Designing an antibody Fv against a PqqD family protein

The surface this antibody covered lay on a PqqD family protein from a Gemmatimonadota bacterium, and consisted mainly of two helical stretches and the short loop joining them. It offered a mix of acidic, small polar and nonpolar side chains. Every contact and outcome below was computed from predicted structures and an assessment of their interfaces, and none was measured.

Target sequence: MPGETTYTIPDEVLTAQLEGEAVLLDLQTKRYYRLNATAARIWKGVEDRLEPNQIVSALMEEFTVAQTTAQAETERTLRDLRARGLLT

Starting antibody: VH: EVKLLESGPGLVQPSQTLSLTCTVSGFSVTSAQISWVRQPPGKGLEWIAAIEVLGYKLYNSALKSRLSINRDTSKSQVFLKMNSLQTEDTAIYFCTRRAPKYKPDYWGPGTMVTVSS VL: DIQMTQSPPSLSASLGDKVTITCQASQDINKYLAWYQQKPGKAPRQLIRYASKLELGTPSRFSGSGSGRDFSFSISNVASEDIASYYCLQYYDVSTFGAGTKLEIK

Predicted structure:
Amino acid sequence: MPGETTYTIPDEVLTAQLEGEAVLLDLQTKRYYRLNATAARIWKGVEDRLEPNQIVSALMEEFTVAQTTAQAETERTLRDLRARGLLT
Amino acid sequence: EVKLLESGPGLVQPSQTLSLTCTVSGFSVTSAQISWVRQPPGKGLEWIAAIEVLGYKLYNSALKSRLSINRDTSKSQVFLKMNSLQTEDTAIYFCTRRAPKYKPDYWGPGTMVTVSS
Amino acid sequence: DIQMTQSPPSLSASLGDKVTITCQASQDINKYLAWYQQKPGKAPRQLIRYASKLELGTPSRFSGSGSGRDFSFSISNVASEDIASYYCLQYYDVSTFGAGTKLEIK
């Protein structure tokens, strides 16, 4: 079923948008993380509950990147964010 | 105003290394894919390499072993190096930004590179 | 790399004709295909993205269609300013151009 693989943002993670980038603040660990433009767009996609393939399409339209690159970057970014505890 | 401008050596000898610079203005080099495309005289377009927004590098597989693309965001420049030049590398070399959503593509005027003894 | 087979290599048309150019990809590229125009002595210009979406400023007499492996580009009501070479470009993966089609007006 599409949509059964999902990522959610824990309540303690706050987001600030900065000119197409973002800063995440994890209130539990007191750490902050800067997201560049592509990572911020991926994060926005998760906030909007987009599936990974929808996030890939959005990157390709906004940043004119190859599909294979957008796929790899989305997968890597989501994996990294989850490993840091910023996604569940 | 978006502009891209290529600069390079013009004439080079076989076996030497080509160094090309694309200087951009009117946008950030980190906000779009910047590509190099060449066109041998009287022939079609050949896509060579690109550096993508996050710094990922894409290379034409036939040329990959001889190519290197890099960028310097503080100087708004993208660089292409091509080793082991041969006469078949004679072409006009363009740098370009492909059209993102709601914006046009932009190309430099191209710089001619002639590989000759 | 993904190969793009573009045909025909050249066309001769009269003013007002409709012409069609095709590109075939060596694998499924969804709709990640663009069409470019290059007038003699000039840098290329992108006319169409995503197989069928006209770029801003592209006249409506230009059109594109297709998905998967097979793509078409058409110019209806050919005008003298359409003298150019036309190229498809796939951007699904490492980009590749078709070999090009030279359009002449007789």

Antibody residues are labelled heavy or light and numbered sequentially along each chain, without an antibody numbering scheme. Each mutant was built on the best design so far and compared with it.

1. Heavy Y56S in CDR-H2 and heavy R98F in CDR-H3 were together predicted to be advantageous. The starting antibody could not be placed reliably on the target, so there were no earlier contacts to compare. In the mutant, heavy F98 rested against target T64 in the loop, while heavy S56 only grazed target T69. A neutral ring may suit the threonine's methyl group better than a charged arginine does, but removing the bulky tyrosine could also have helped. Both substitutions were carried forward.

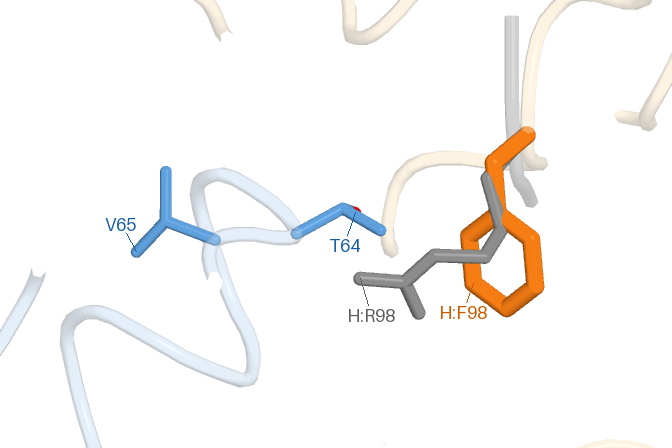
Heavy R98F beside target T64 and V65, with the old side chain gray, the new one orange and the target residues blue. In every panel, a dashed line is a polar contact in that particular model; the description keeps to bonds found in a majority of the models.

2. Combining heavy E52Y with light Y92G gave a mutant that scored below the best design so far. Heavy E52 had lain against target V65 and T69, hydrogen bonding to T69 and to the backbone of target A66. The tyrosine touched V65 and A66 but made neither bond. In CDR-L3, glycine kept the backbone hydrogen bond to target Q67 and gave up the ring's packing against target M60 and Q67. The antibody also shifted, gaining some contacts but losing others, including those of heavy Q33 and heavy F98 with target T64. Either substitution could explain the decline, and neither was kept.

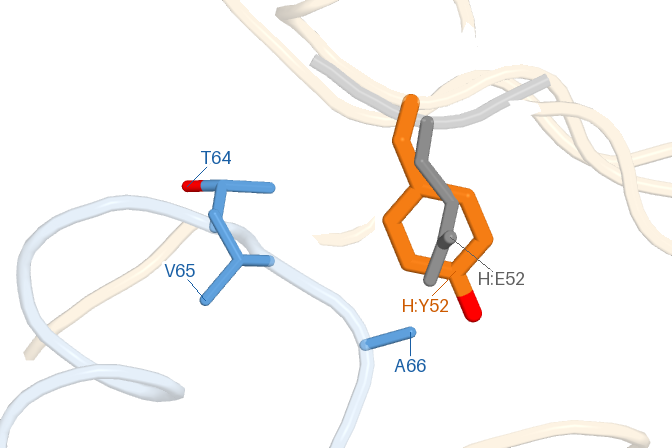
Heavy E52Y near target T64, V65 and A66, with the earlier antibody superimposed on the new pose.

3. Heavy V53I with light Y32V was predicted to be tolerated, scoring about level with the best design so far. The longer isoleucine in CDR-H2 settled against target F63, which valine had hardly reached, and light V32 in CDR-L1 retained the tyrosine's contact with target M60. Elsewhere, the gains included a salt bridge from light K53 to target E61, and the losses included the hydrogen bond from light D93 to target T68. These changes may have offset one another. The pair was not carried forward.

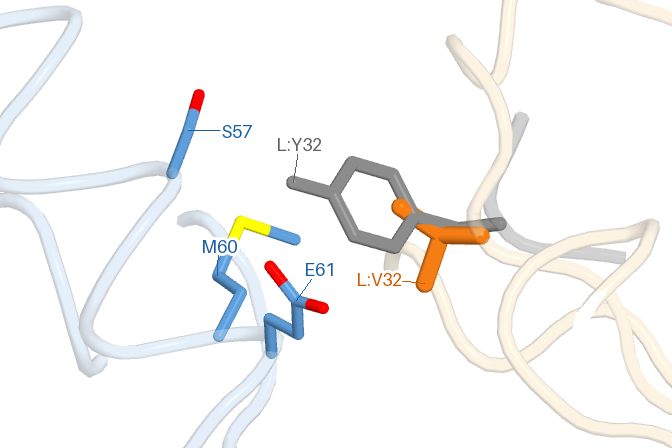
Light Y32V with target S57, M60 and E61.

4. Heavy F98N was predicted to be severely damaging. Phenylalanine had covered target T64, whereas with asparagine the antibody had no dependable placement. A short, polar amide probably could not replace the broad nonpolar face that the ring presented to the loop, and heavy F98 stayed.

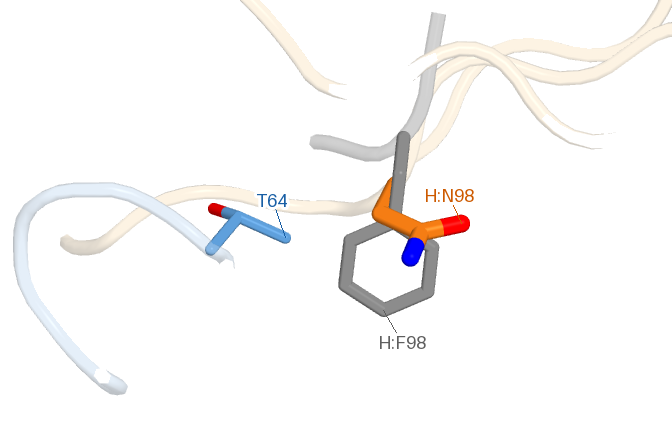
Heavy F98N next to target T64.

5. Light Y32S scored far below the best design so far and was dropped. Tyrosine had leaned on target M60, and the serine mutant yielded no trustworthy arrangement of the complex. Methionine's flexible, greasy side chain generally favors nonpolar neighbors, so serine may have offered it too little surface.

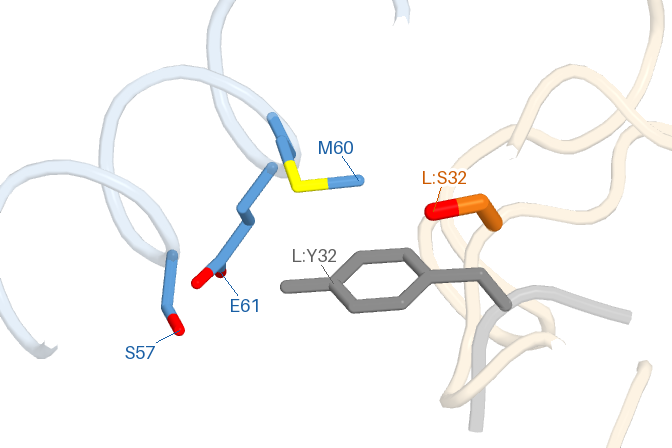
Light Y32S alongside target S57, M60 and E61.

6. Light Y32F scored above the best design so far and replaced it. Where tyrosine had packed against target M60 alone, phenylalanine also met target S57 and E61 on the same helix, although the hydrogen bond from light D93 to target T68 disappeared. The two side chains differ only by a hydroxyl, so removing it plausibly let the ring sit more snugly along the helix.

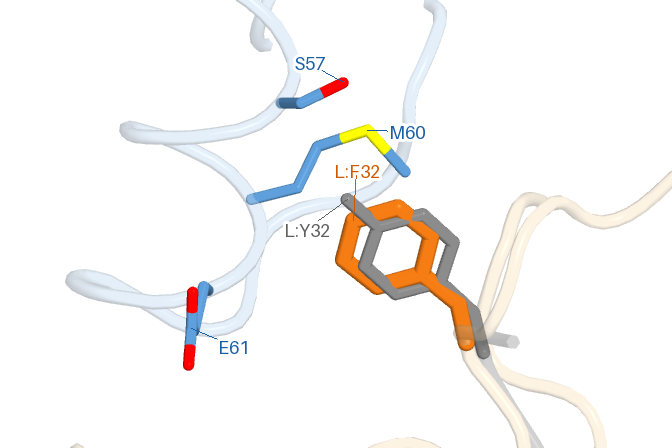
Light Y32F with target S57, M60 and E61 in view.

7. With light F32L, the prediction was for substantial damage, and phenylalanine was retained. The ring had spanned target S57, M60 and E61, but the leucine mutant could not be positioned with confidence. Being nonpolar was evidently not enough, and shape probably mattered too. A ring could not be called essential, however, since valine had been tolerated here alongside heavy V53I. The contacts did not explain why valine and leucine differed.

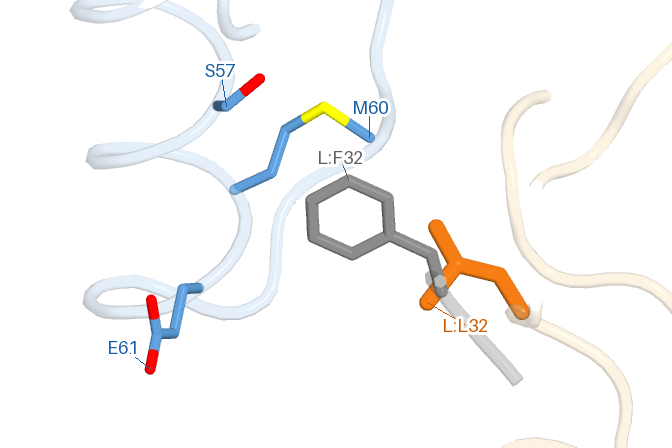
Light F32L near target S57, M60 and E61.

8. Light Y91W in CDR-L3 was predicted to be tolerated, with no clear change. Tyrosine had only brushed target M60, while the larger tryptophan lay against both M60 and target T64. Light Y50 also gained a hydrogen bond to the backbone of target E61. Why these added contacts brought no benefit was unclear, and light Y91 remained.

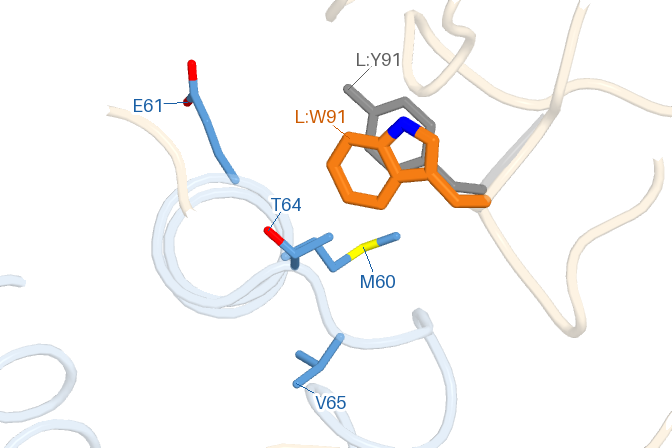
Light Y91W among target M60, E61, T64 and V65.

9. The pairing of heavy L58F and light Y92F was predicted to be damaging and was set aside. Heavy F58 in CDR-H2 touched target A66 just as leucine had. Light F92 preserved the packing against target M60 and Q67, along with the backbone hydrogen bond to Q67. The contacts therefore gave no reason for the drop. Extra bulk beside the alanine or loss of the tyrosine hydroxyl could have been responsible, but this mutant did not separate them.

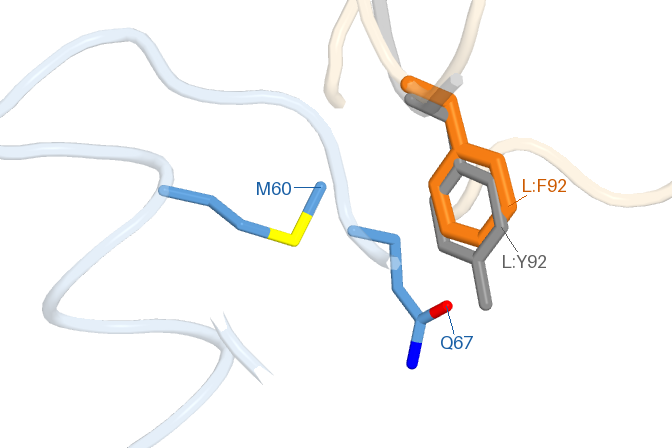
Light Y92F beside target M60 and Q67.

10. Heavy A99G in CDR-H3 was predicted to be advantageous, and the mutant became the best design so far. Both alanine and glycine hydrogen bonded to target T64 through their backbone, so no new contact accounted for the gain. Glycine lacks alanine's methyl group and allows more backbone angles, which may have eased the fit of CDR-H3 against the target loop.

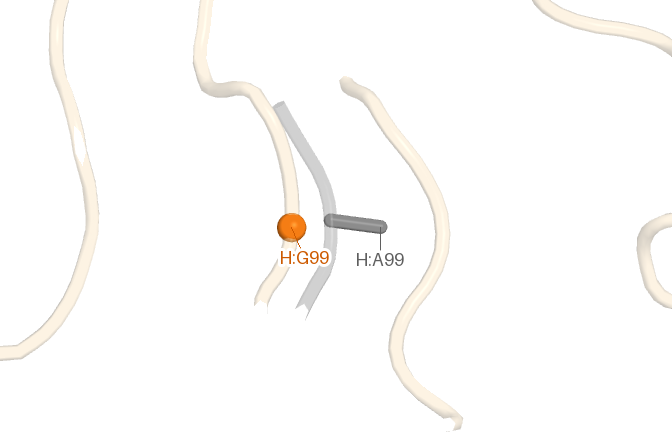
Heavy A99G, with no target residue near enough to be drawn.

11. A mutant carrying heavy P100V and light Y91R scored below the best design so far. Valine pressed against target E62 and T64, which proline had only skimmed, and arginine turned a glancing contact with T64 into a hydrogen bond. Other contacts appeared too, but heavy G99 lost its backbone hydrogen bond to T64, heavy L54 left target T38, and heavy L58 left target A66. Replacing the rigid proline may have altered CDR-H3, or arginine may have been costly to bury. Neither substitution was kept.

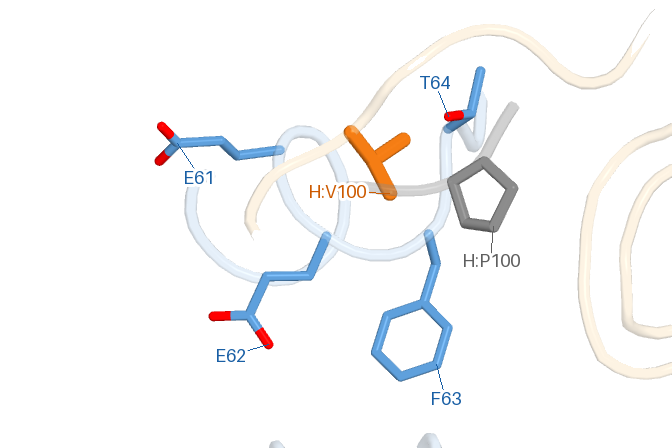
Heavy P100V with target E61, E62, F63 and T64.

12. Heavy F98M plus heavy K101M was predicted to be highly damaging. Beforehand, heavy F98 had covered target T64, while heavy K101 had lain along target E61 and E62, forming a salt bridge with E61 and a backbone hydrogen bond with E62. Afterward, no credible placement emerged. Methionine supplies neither a flat ring nor a positive charge for the acidic end of the helix, so either loss might have mattered. Both earlier residues were retained.

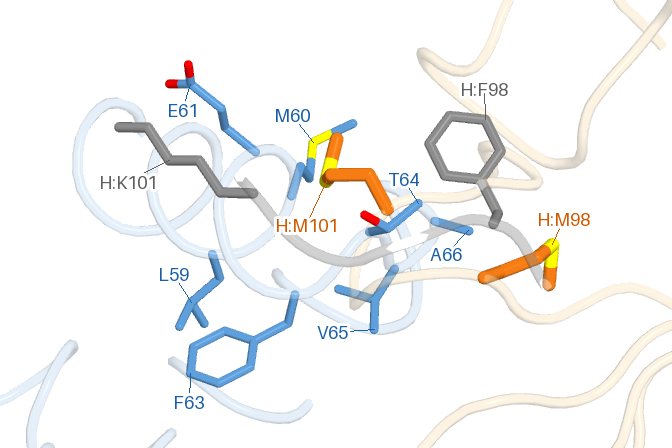
Heavy F98M and heavy K101M near target M60, E61, F63 and T64, with the mutant superimposed on the earlier design's pose.

13. Light F32P together with light Y92P scored far below the best design so far. Light F32 had contacted target M60 and E61, and light Y92 had contacted M60 while pairing its backbone with target Q67. The mutant's position was too uncertain for contacts to be assigned. The prolines removed both rings from around M60, and because proline restricts the backbone and has no amide hydrogen, they may also have distorted the loops. The pair was discarded.

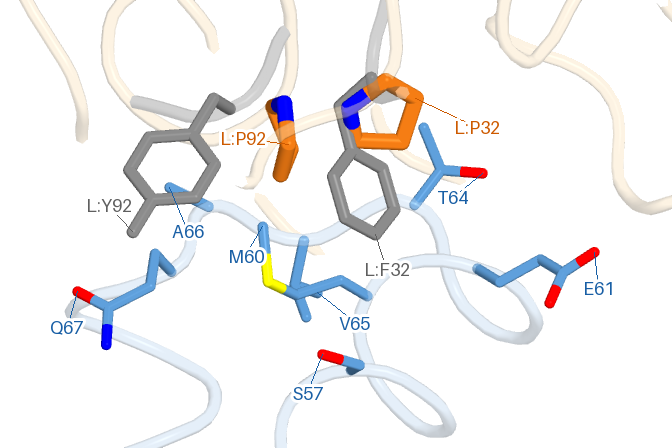
Light F32P and light Y92P near target S57, M60, E61 and Q67, with the mutant overlaid on the earlier design's pose.

14. For heavy G99Y with light F32Y, the predicted damage was large, and neither substitution went forward. Heavy G99 had bonded through its backbone to target T64, and light F32 had rested on target M60 and E61, but the mutant lacked a reliable binding arrangement. Light Y32 had supported a well-defined complex earlier, which made heavy Y99 the likelier cause. A large ring may not fit where glycine had outscored even alanine, though that substitution was not tested alone.

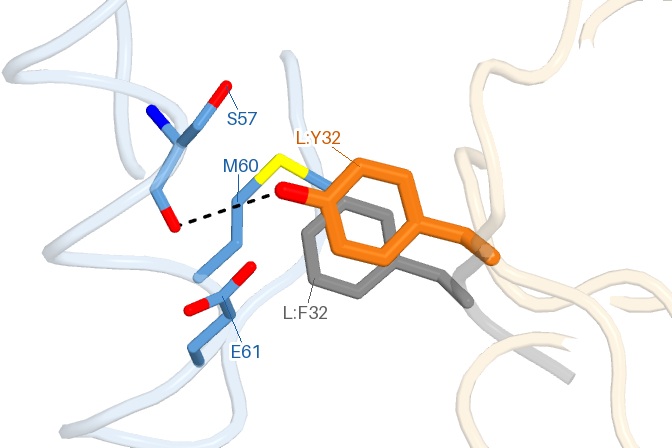
Light F32Y next to target S57, M60 and E61.

15. Heavy V53I combined with light N30Q scored above the best design so far, and both were kept. Isoleucine again turned a marginal contact with target F63 into nonpolar packing. In CDR-L1, glutamine formed a hydrogen bond to target S57, which asparagine had scarcely reached. Each substitution added a single carbon and apparently closed a small gap while preserving the side chain's chemistry. Neither was tried alone, so the credit belonged to the pair.

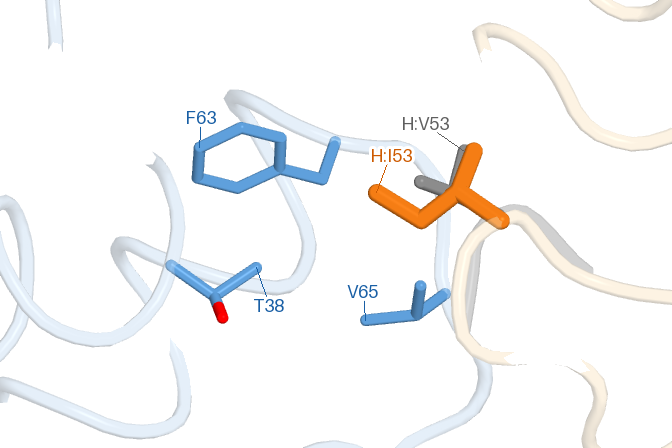
Heavy V53I with target T38, F63 and V65.

That last mutant was the best design overall. It carried heavy V53I, Y56S, R98F and A99G, plus light N30Q and Y32F. It scored far above the starting antibody, although its interface was predicted with only moderate confidence.

Final antibody: VH: EVKLLESGPGLVQPSQTLSLTCTVSGFSVTSAQISWVRQPPGKGLEWIAAIEILGSKLYNSALKSRLSINRDTSKSQVFLKMNSLQTEDTAIYFCTRFGPKYKPDYWGPGTMVTVSS VL: DIQMTQSPPSLSASLGDKVTITCQASQDIQKFLAWYQQKPGKAPRQLIRYASKLELGTPSRFSGSGSGRDFSFSISNVASEDIASYYCLQYYDVSTFGAGTKLEIK

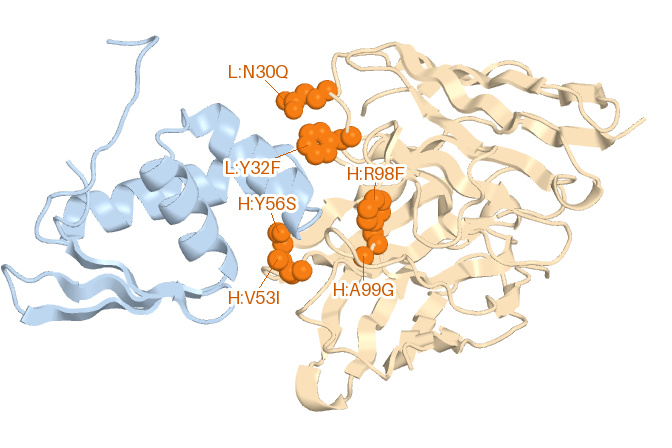
The whole final complex, with the target pale blue, the antibody pale orange and side chains that differ from the start shown as orange spheres.

The predictions favored a binder that met the target loop with both packing and hydrogen bonds. Around target T64, that meant a phenylalanine ring at heavy 98, glycine at heavy 99 bonding through its backbone, and heavy Q33 bonding to the target backbone. Heavy E52 supplied hydrogen bond acceptors for target A66 and T69, while aliphatic heavy I53 and heavy L58 covered target F63 and A66.

On the helices, the favored design set aromatic light F32 and light Y92 against target M60, with the backbone of light Y92 paired to target Q67. Positively charged heavy K101 complemented target E61, and polar light Q30 and light D93 reached target S57 and T68, the latter bond being present again in the final model.

The clearest things to avoid were asparagine at heavy 98 and serine or leucine at light 32, each predicted to be very damaging alone. Paired substitutions argued less directly against bulk at heavy 99, prolines at light 32 and 92, and giving up heavy E52 or heavy K101. Added contact did not guarantee a higher score, and once the antibody had a defined position, the predictions favored small adjustments of side chain size and shape.